# A nanobody against the UPF0235 protein ENS97_04660

The target, ENS97_04660 from Limisphaerales (possibly one domain of the protein): MRPTGQASKSQPPLPPFIHSHPEGVLLNIKVQPRASRCGIDGVLGEELKIRVTAPPVDSAANQAVVELLSDYLDCPKNALAILRGQTAKHKVILVRGHSVSEVWNHLKAVL

The starting nanobody: QVQLQESGGGLVQPGGSLRLSCAASGTDIRKLPLGWYRQAPGKERELVASITPVGRTRYAESVEGRFTISRDNVKNTLYLQMNSLKPEDTAMYYCRDRLNESWGQGTQVTVSS

This is the structural model for those sequences.
Amino acid sequence: MRPTGQASKSQPPLPPFIHSHPEGVLLNIKVQPRASRCGIDGVLGEELKIRVTAPPVDSAANQAVVELLSDYLDCPKNALAILRGQTAKHKVILVRGHSVSEVWNHLKAVL
Amino acid sequence: QVQLQESGGGLVQPGGSLRLSCAASGTDIRKLPLGWYRQAPGKERELVASITPVGRTRYAESVEGRFTISRDNVKNTLYLQMNSLKPEDTAMYYCRDRLNESWGQGTQVTVSS
Repeated sequence: MRPTGQASKSQPPLPPFIHSHPEGVLLNIKVQPRASRCGIDGVLGEELKIRVTAPPVDSAANQAVVELLSDYLDCPKNALAILRGQTAKHKVILVRGHSVSEVWNHLKAVL
Repeated sequence: QVQLQESGGGLVQPGGSLRLSCAASGTDIRKLPLGWYRQAPGKERELVASITPVGRTRYAESVEGRFTISRDNVKNTLYLQMNSLKPEDTAMYYCRDRLNESWGQGTQVTVSS
């Protein structure tokens, strides 16, 4: 890894928050609950930052994250699963049945 | 602050056309999953048309082939072109950032002979 937006026009490496998975794609995200607005808030380190308005109780933040990603990725909610971090701000999301290039293409459009 | 303001509604006869506008400020509308919703009297709001940041569009079955959602990047404006209007299209129409729950005033469309 060391592409600096450089001259050879080789394909850049994937962002550090996206990884392939046998069932689809993994996203490393950091969630900020109780935000004033929902949205993708950029990349911080190795994570995609996501703001949700939902409180961090009764899985409400988790539902809000799934709904947000479903709309950004144009995929059904049942293709999305939280694999790790059910009760944490740092989560790993599985996007089933989609390729890394498909998912990155949607996310790149808003980053 | 992101703000979305609807306009372009009115009274039109069956078979007529209208174009609704949704002027946006405080954000680039290309980066938002956007939608047009409508609410007829006594009914719940329903999604009529949506567009994703990559430009993929979807429509409710009741309007497919008659309505077209689009964006004008220069004017930062979302549109809904409504053709072949029917009395059942009568409703208050709202544009919305689909990620957020606030609703504007809407714009009334009335299709009546």

The site comprises the target's helical residues E67, L68, D71, Y72, N105, H106, A109 and V110, loop residues R37, C38, D74 and L111, and strand residue G39. The nanobody meets it mainly through its three binding loops, CDR1, CDR2 and CDR3. All structures and binding effects described here are computed predictions, not measurements.

Numbering is sequential along each chain and follows no antibody scheme. Every substitution is in the nanobody, and each mutant is made from and compared with the running best, initially the starting design.

## CDR2 and CDR3 around D71 and Y72

T52I with R98N is predicted to be very harmful. In CDR2, T52 lies against the target's D74, while R98 in CDR3 forms a salt bridge with the target's D71. The mutant removes a hydroxyl near one acid and a positive charge near the other. No reliable complex emerges, and either change could be responsible.

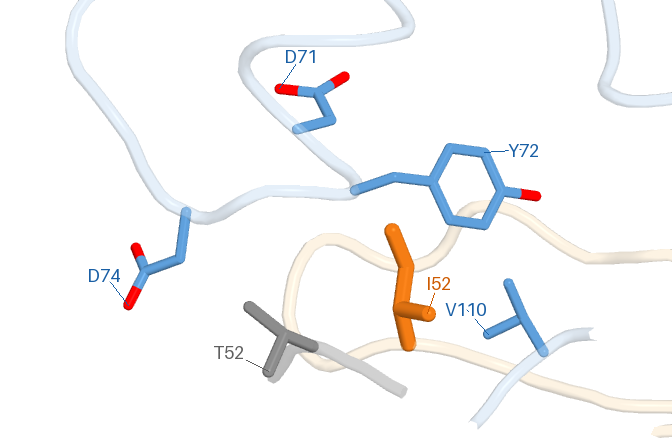
T52I near the target's D71, Y72, D74 and V110, with the old side chain gray, the new one orange and target residues blue. Only one of the repeated predictions is pictured each time, with dashes for its possible hydrogen bonds; the text follows the consensus of the predictions, so the two can differ.

With P53I and N100F, predicted affinity falls sharply. The CDR2 proline rests on the target's Y72 and V110, and N100 in CDR3 touches the target's R37 and C38, hydrogen-bonding to the C38 backbone. Isoleucine lacks proline's rigid ring, and phenylalanine's side chain cannot make that bond. Both losses may matter, but the mutant has no dependable pose to examine.

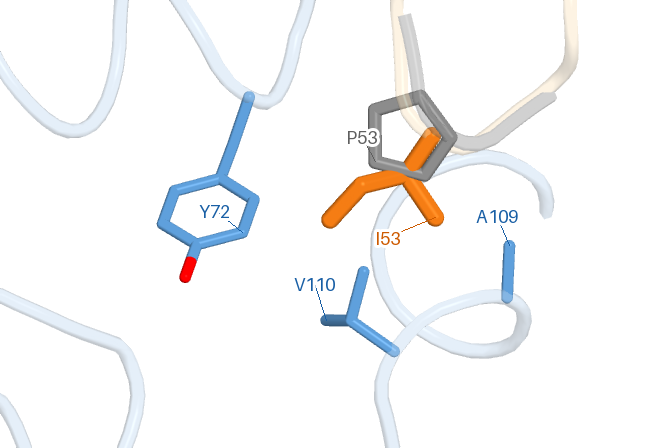
P53I, laid onto the earlier design's pose, beside the target's Y72, A109 and V110.

Predicted affinity is also far lower for P53L with R98M, which cannot be placed with confidence. Leucine keeps position 53 hydrophobic but changes its shape against the target's Y72 and V110. Methionine keeps much of arginine's reach but offers the target's D71 no charge. Greasiness and length alone seem insufficient for this pair.

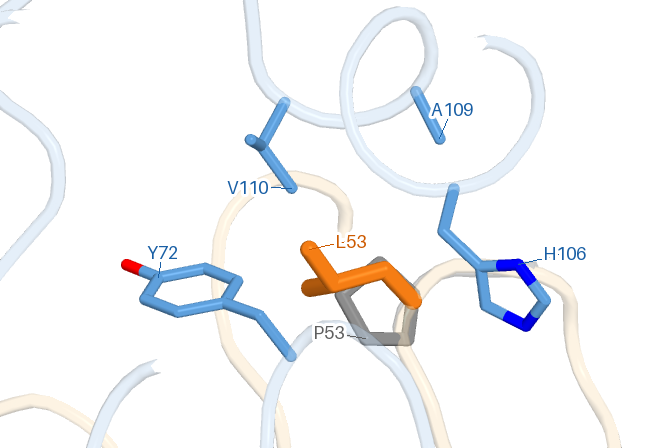
P53L, overlaid on the earlier design's pose, with the target's Y72, H106, A109 and V110.

V54N with L99I is predicted to be helpful, and the mutant becomes the running best. In CDR2, V54 only packs against the target's H106, whereas asparagine hydrogen-bonds to it and also reaches N105. In CDR3, isoleucine retains leucine's contacts with the target's C38, L68, D71 and Y72. The nanobody's T52, R58 and R98 gain packing against H106, D74 and D71, respectively. The new hydrogen bond is a plausible contributor, although neither substitution is tested alone.

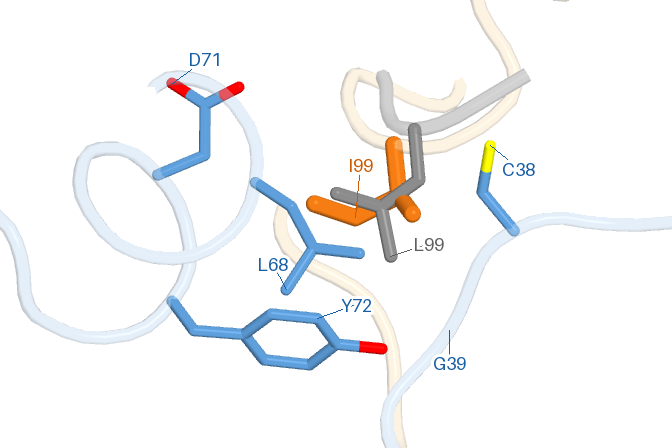
L99I among the target's C38, G39, L68, D71 and Y72.

## CDR1 and the CDR2 side of the interface

Combining T27S with N54D lowers predicted affinity greatly and leaves no trustworthy pose. T27 in CDR1 only grazes the target's R37, so suspicion falls more on position 54. Aspartate resembles asparagine in shape, but it brings a negative charge and loses the amide's ability to donate a hydrogen bond, which may suit the target's N105 and H106 poorly.

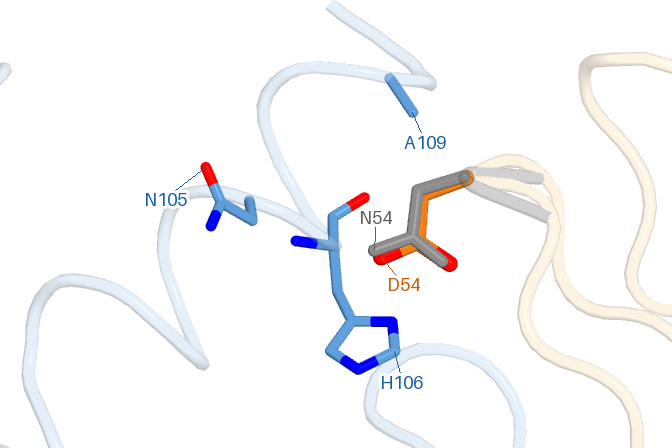
N54D, laid onto the earlier design's pose, next to the target's N105, H106 and A109.

R56L with N100S is predicted to be harmful. In CDR2, leucine packs against the target's D74 and H106 but cannot keep arginine's salt bridge to D74. The shorter S100 makes no lasting contact, giving up asparagine's packing on R37 and its bond to the C38 backbone. The salt bridge from the nanobody's D97 to R37 also disappears. The cost may therefore come from either side of the site.

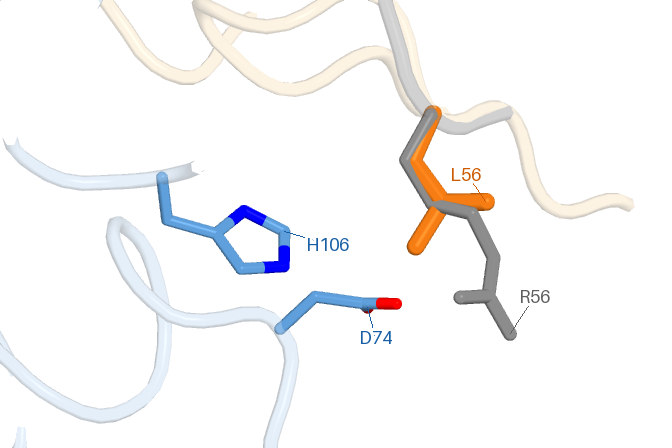
R56L beside the target's D74 and H106.

For G26V with P33S, both in CDR1, predicted affinity drops steeply, and no convincing complex forms. G26 has no steady contact with the target, although valine could restrict the loop's backbone. P33 sits directly on the target's D71 and Y72, and a flexible, polar serine is probably a poor replacement for a ring against tyrosine.

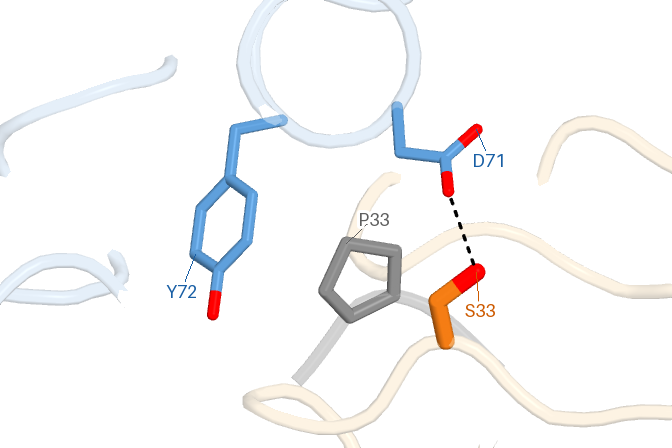
P33S at the target's D71 and Y72.

G26N with I99V is predicted to be harmless, with no clear gain, so the running best stays. N26, like glycine, remains out of steady contact. V99 loses touch with the target's D71 but still covers C38, L68 and Y72. This largely hydrophobic patch apparently accepts a smaller side chain that shares isoleucine's branching near the backbone.

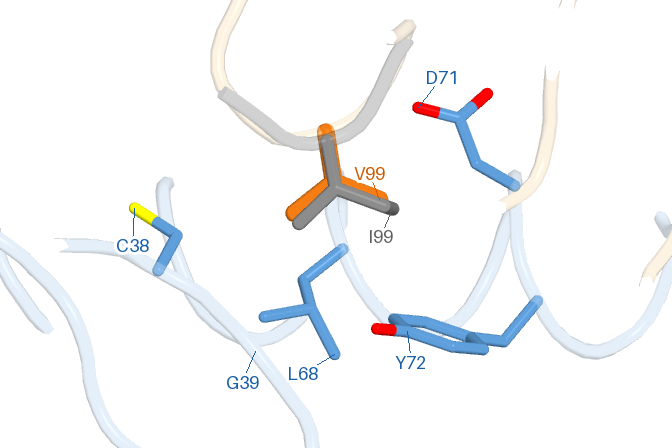
I99V with the target's C38, G39, L68, D71 and Y72.

Predicted affinity is much lower with P53F and N100S, and the pose becomes unreliable. Serine again removes the amide that bonds to the target's C38, while phenylalanine puts a large ring where proline meets Y72 and V110. Because N100S still allowed a pose alongside R56L, P53F is the likelier source of the additional damage. Isoleucine, leucine and phenylalanine may all be too bulky or too flexible here.

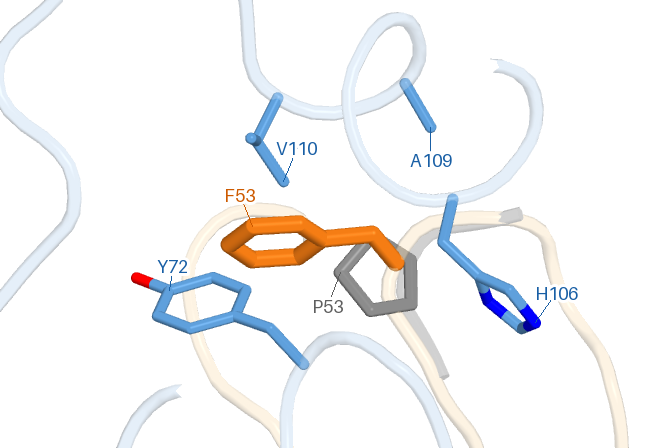
P53F, superimposed on the earlier design's pose, near the target's Y72, H106, A109 and V110.

## CDR3 and the edges of the site

Predicted affinity rises with R30F and R98K, and both are carried into a new running best. R30 in CDR1 has no steady partner, whereas phenylalanine brushes the target's A109. K98 preserves arginine's packing and salt bridge with the target's D71, while the nanobody's I99 loses contact with that residue. These small shifts do not readily explain the gain.

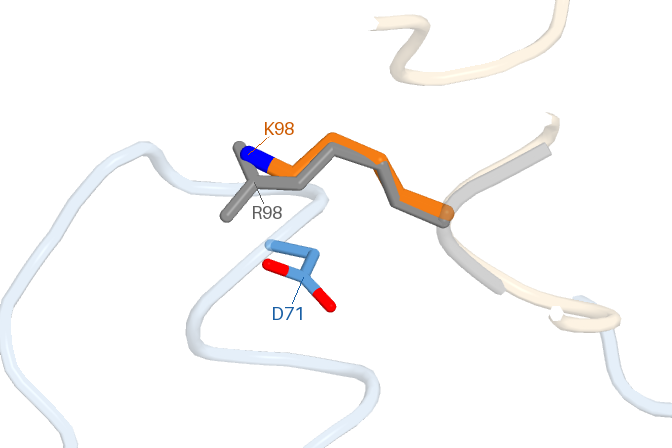
R98K beside the target's D71.

D97E with E101K, both in CDR3, gives higher predicted affinity, and this mutant takes over as the running best. The nanobody's E101 lies close to the target's E67, placing like charges together, and lysine turns that pairing into a salt bridge. In exchange, E97 gives up aspartate's bridge to R37, and K98 loses its bridge to D71. The nanobody's R56 gains packing on H106. The charge reversal is the most natural explanation, though the two substitutions are not separated.

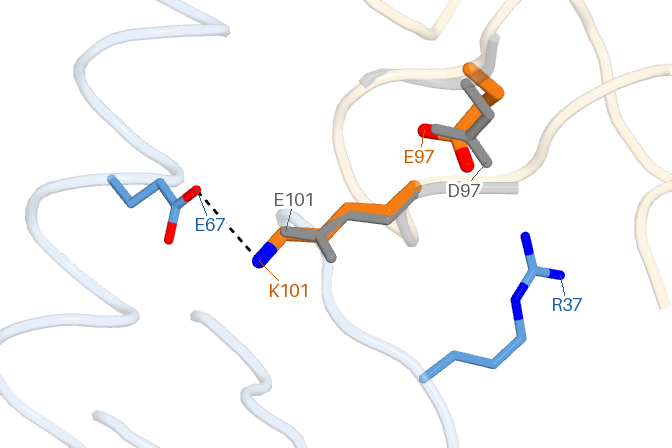
E101K and D97E with the target's R37 and E67.

T27A with F30W leaves predicted affinity essentially unchanged and is not kept. Alanine skims the target's R37 as threonine does, and tryptophan touches A109 as lightly as phenylalanine. At these edge positions, neither trimming a side chain nor enlarging a ring appears to alter the fit much.

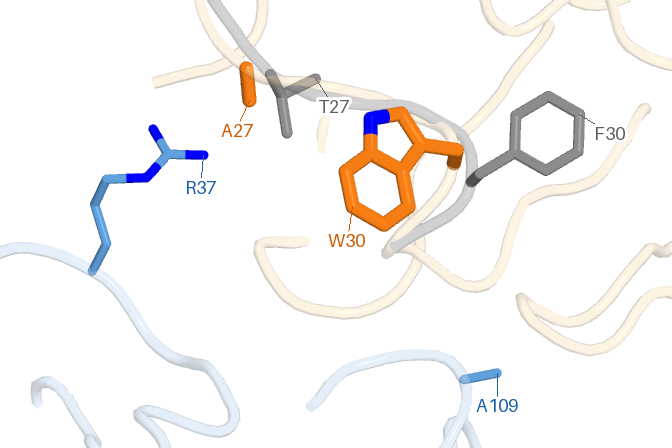
F30W and T27A with the target's R37 and A109.

R58N with N100W is predicted to be severely harmful. R58 in CDR2 packs against the target's D74 and forms a salt bridge with it, which a short, neutral asparagine cannot do. Tryptophan replaces the small amide bonded to the target's C38 backbone with a bulky ring system. With no credible pose, the two effects cannot be told apart.

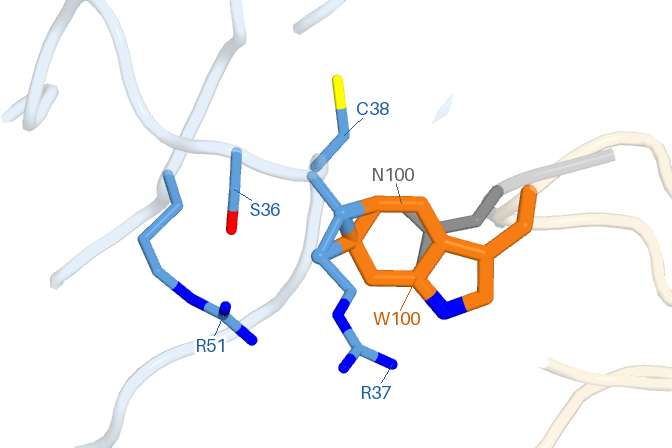
N100W near the target's S36, R37, C38 and R51.

## Packing around Y72

Predicted affinity falls a long way with P33A and R56K. Alanine barely reaches the target's D71 and loses proline's contact with Y72, and the nanobody's K31 leaves V110. Yet K56 keeps arginine's contact with H106 and adds a salt bridge to D74, K98 regains its bridge to D71, and P53 packs on Y72 again. These gains do not rescue the mutant, suggesting that the proline's packing matters more.

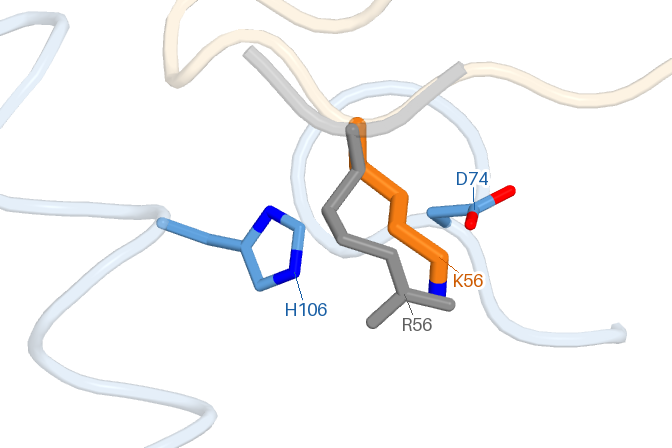
R56K beside the target's D74 and H106.

F30N with I99L likewise makes predicted affinity far lower. N30 loses the light contact with the target's A109. L99 keeps L68 and Y72 but trades C38 for D71, and the nanobody's N100 also stops packing on C38, even as P53 regains Y72 and K98 its bridge to D71. A looser hold on C38 may contribute, but these modest changes do not fully account for so large a fall.

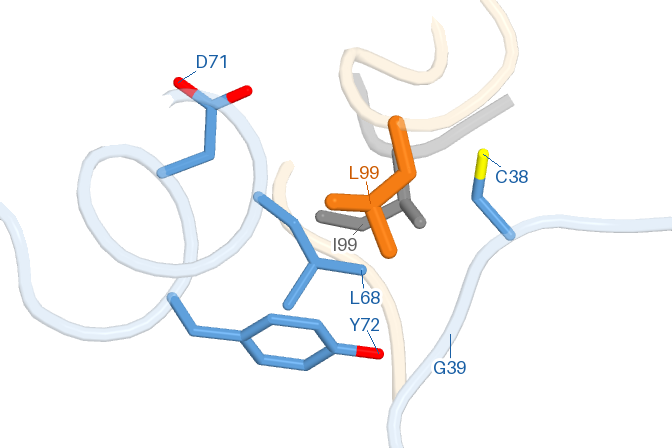
I99L among the target's C38, G39, L68, D71 and Y72.

L32Y with P33G, both in CDR1, is predicted to be strongly harmful. L32 only just touches the target's Y72, and tyrosine adds bulk there. Glycine removes the ring that covers D71 and Y72 and frees the backbone. No well-defined complex results, which fits the poor showing of the mutants with serine or alanine at position 33.

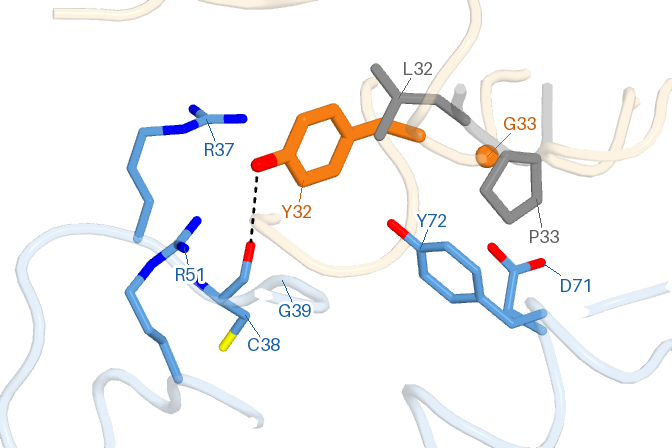
L32Y and P33G with the target's R37, C38, G39, R51, D71 and Y72.

## The whole interface

The best design overall is: QVQLQESGGGLVQPGGSLRLSCAASGTDIFKLPLGWYRQAPGKERELVASITPNGRTRYAESVEGRFTISRDNVKNTLYLQMNSLKPEDTAMYYCREKINKSWGQGTQVTVSS

It carries R30F, V54N, D97E, R98K, L99I and E101K. Its predicted affinity is far higher than that of the starting nanobody, and its interface is modelled with confidence.

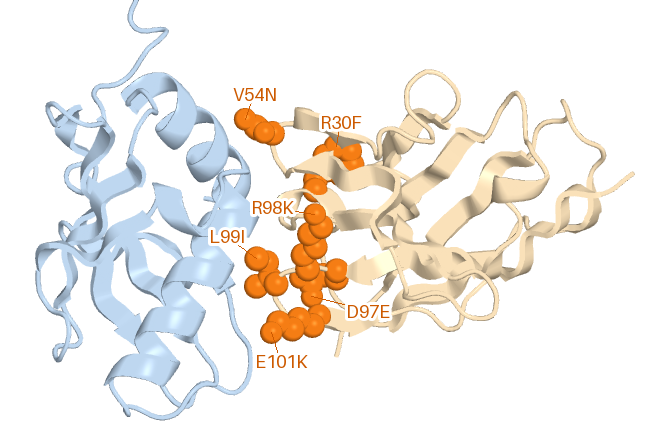
The final complex, with the target pale blue, the nanobody pale orange and the side chains that differ from the start as orange spheres.

Since substitutions come in pairs, the preferences at single positions are inferences. The predictions favor a compact hydrophobic center: the nanobody's P33 on the target's D71 and Y72, P53 on V110, and isoleucine or valine at 99 on C38, L68 and Y72. Around it they favor neutral amides, with N54 bonding to the target's H106 and N100 to the C38 backbone.

Positive side chains suit the target's acids, with R58 at D74, K101 at E67 and K98 against D71, although extra salt bridges do not guarantee a gain. The nanobody's T52 and R56 lie against H106, while K31 packs on V110 and bonds to the L111 backbone. Position 30 accepts either aromatic ring tried, and positions 26 and 27 allow some variation.

The predictions argue against replacing either proline or N100, removing the positive charge at 56, 58 or 98, and placing an acid at 54 or 101.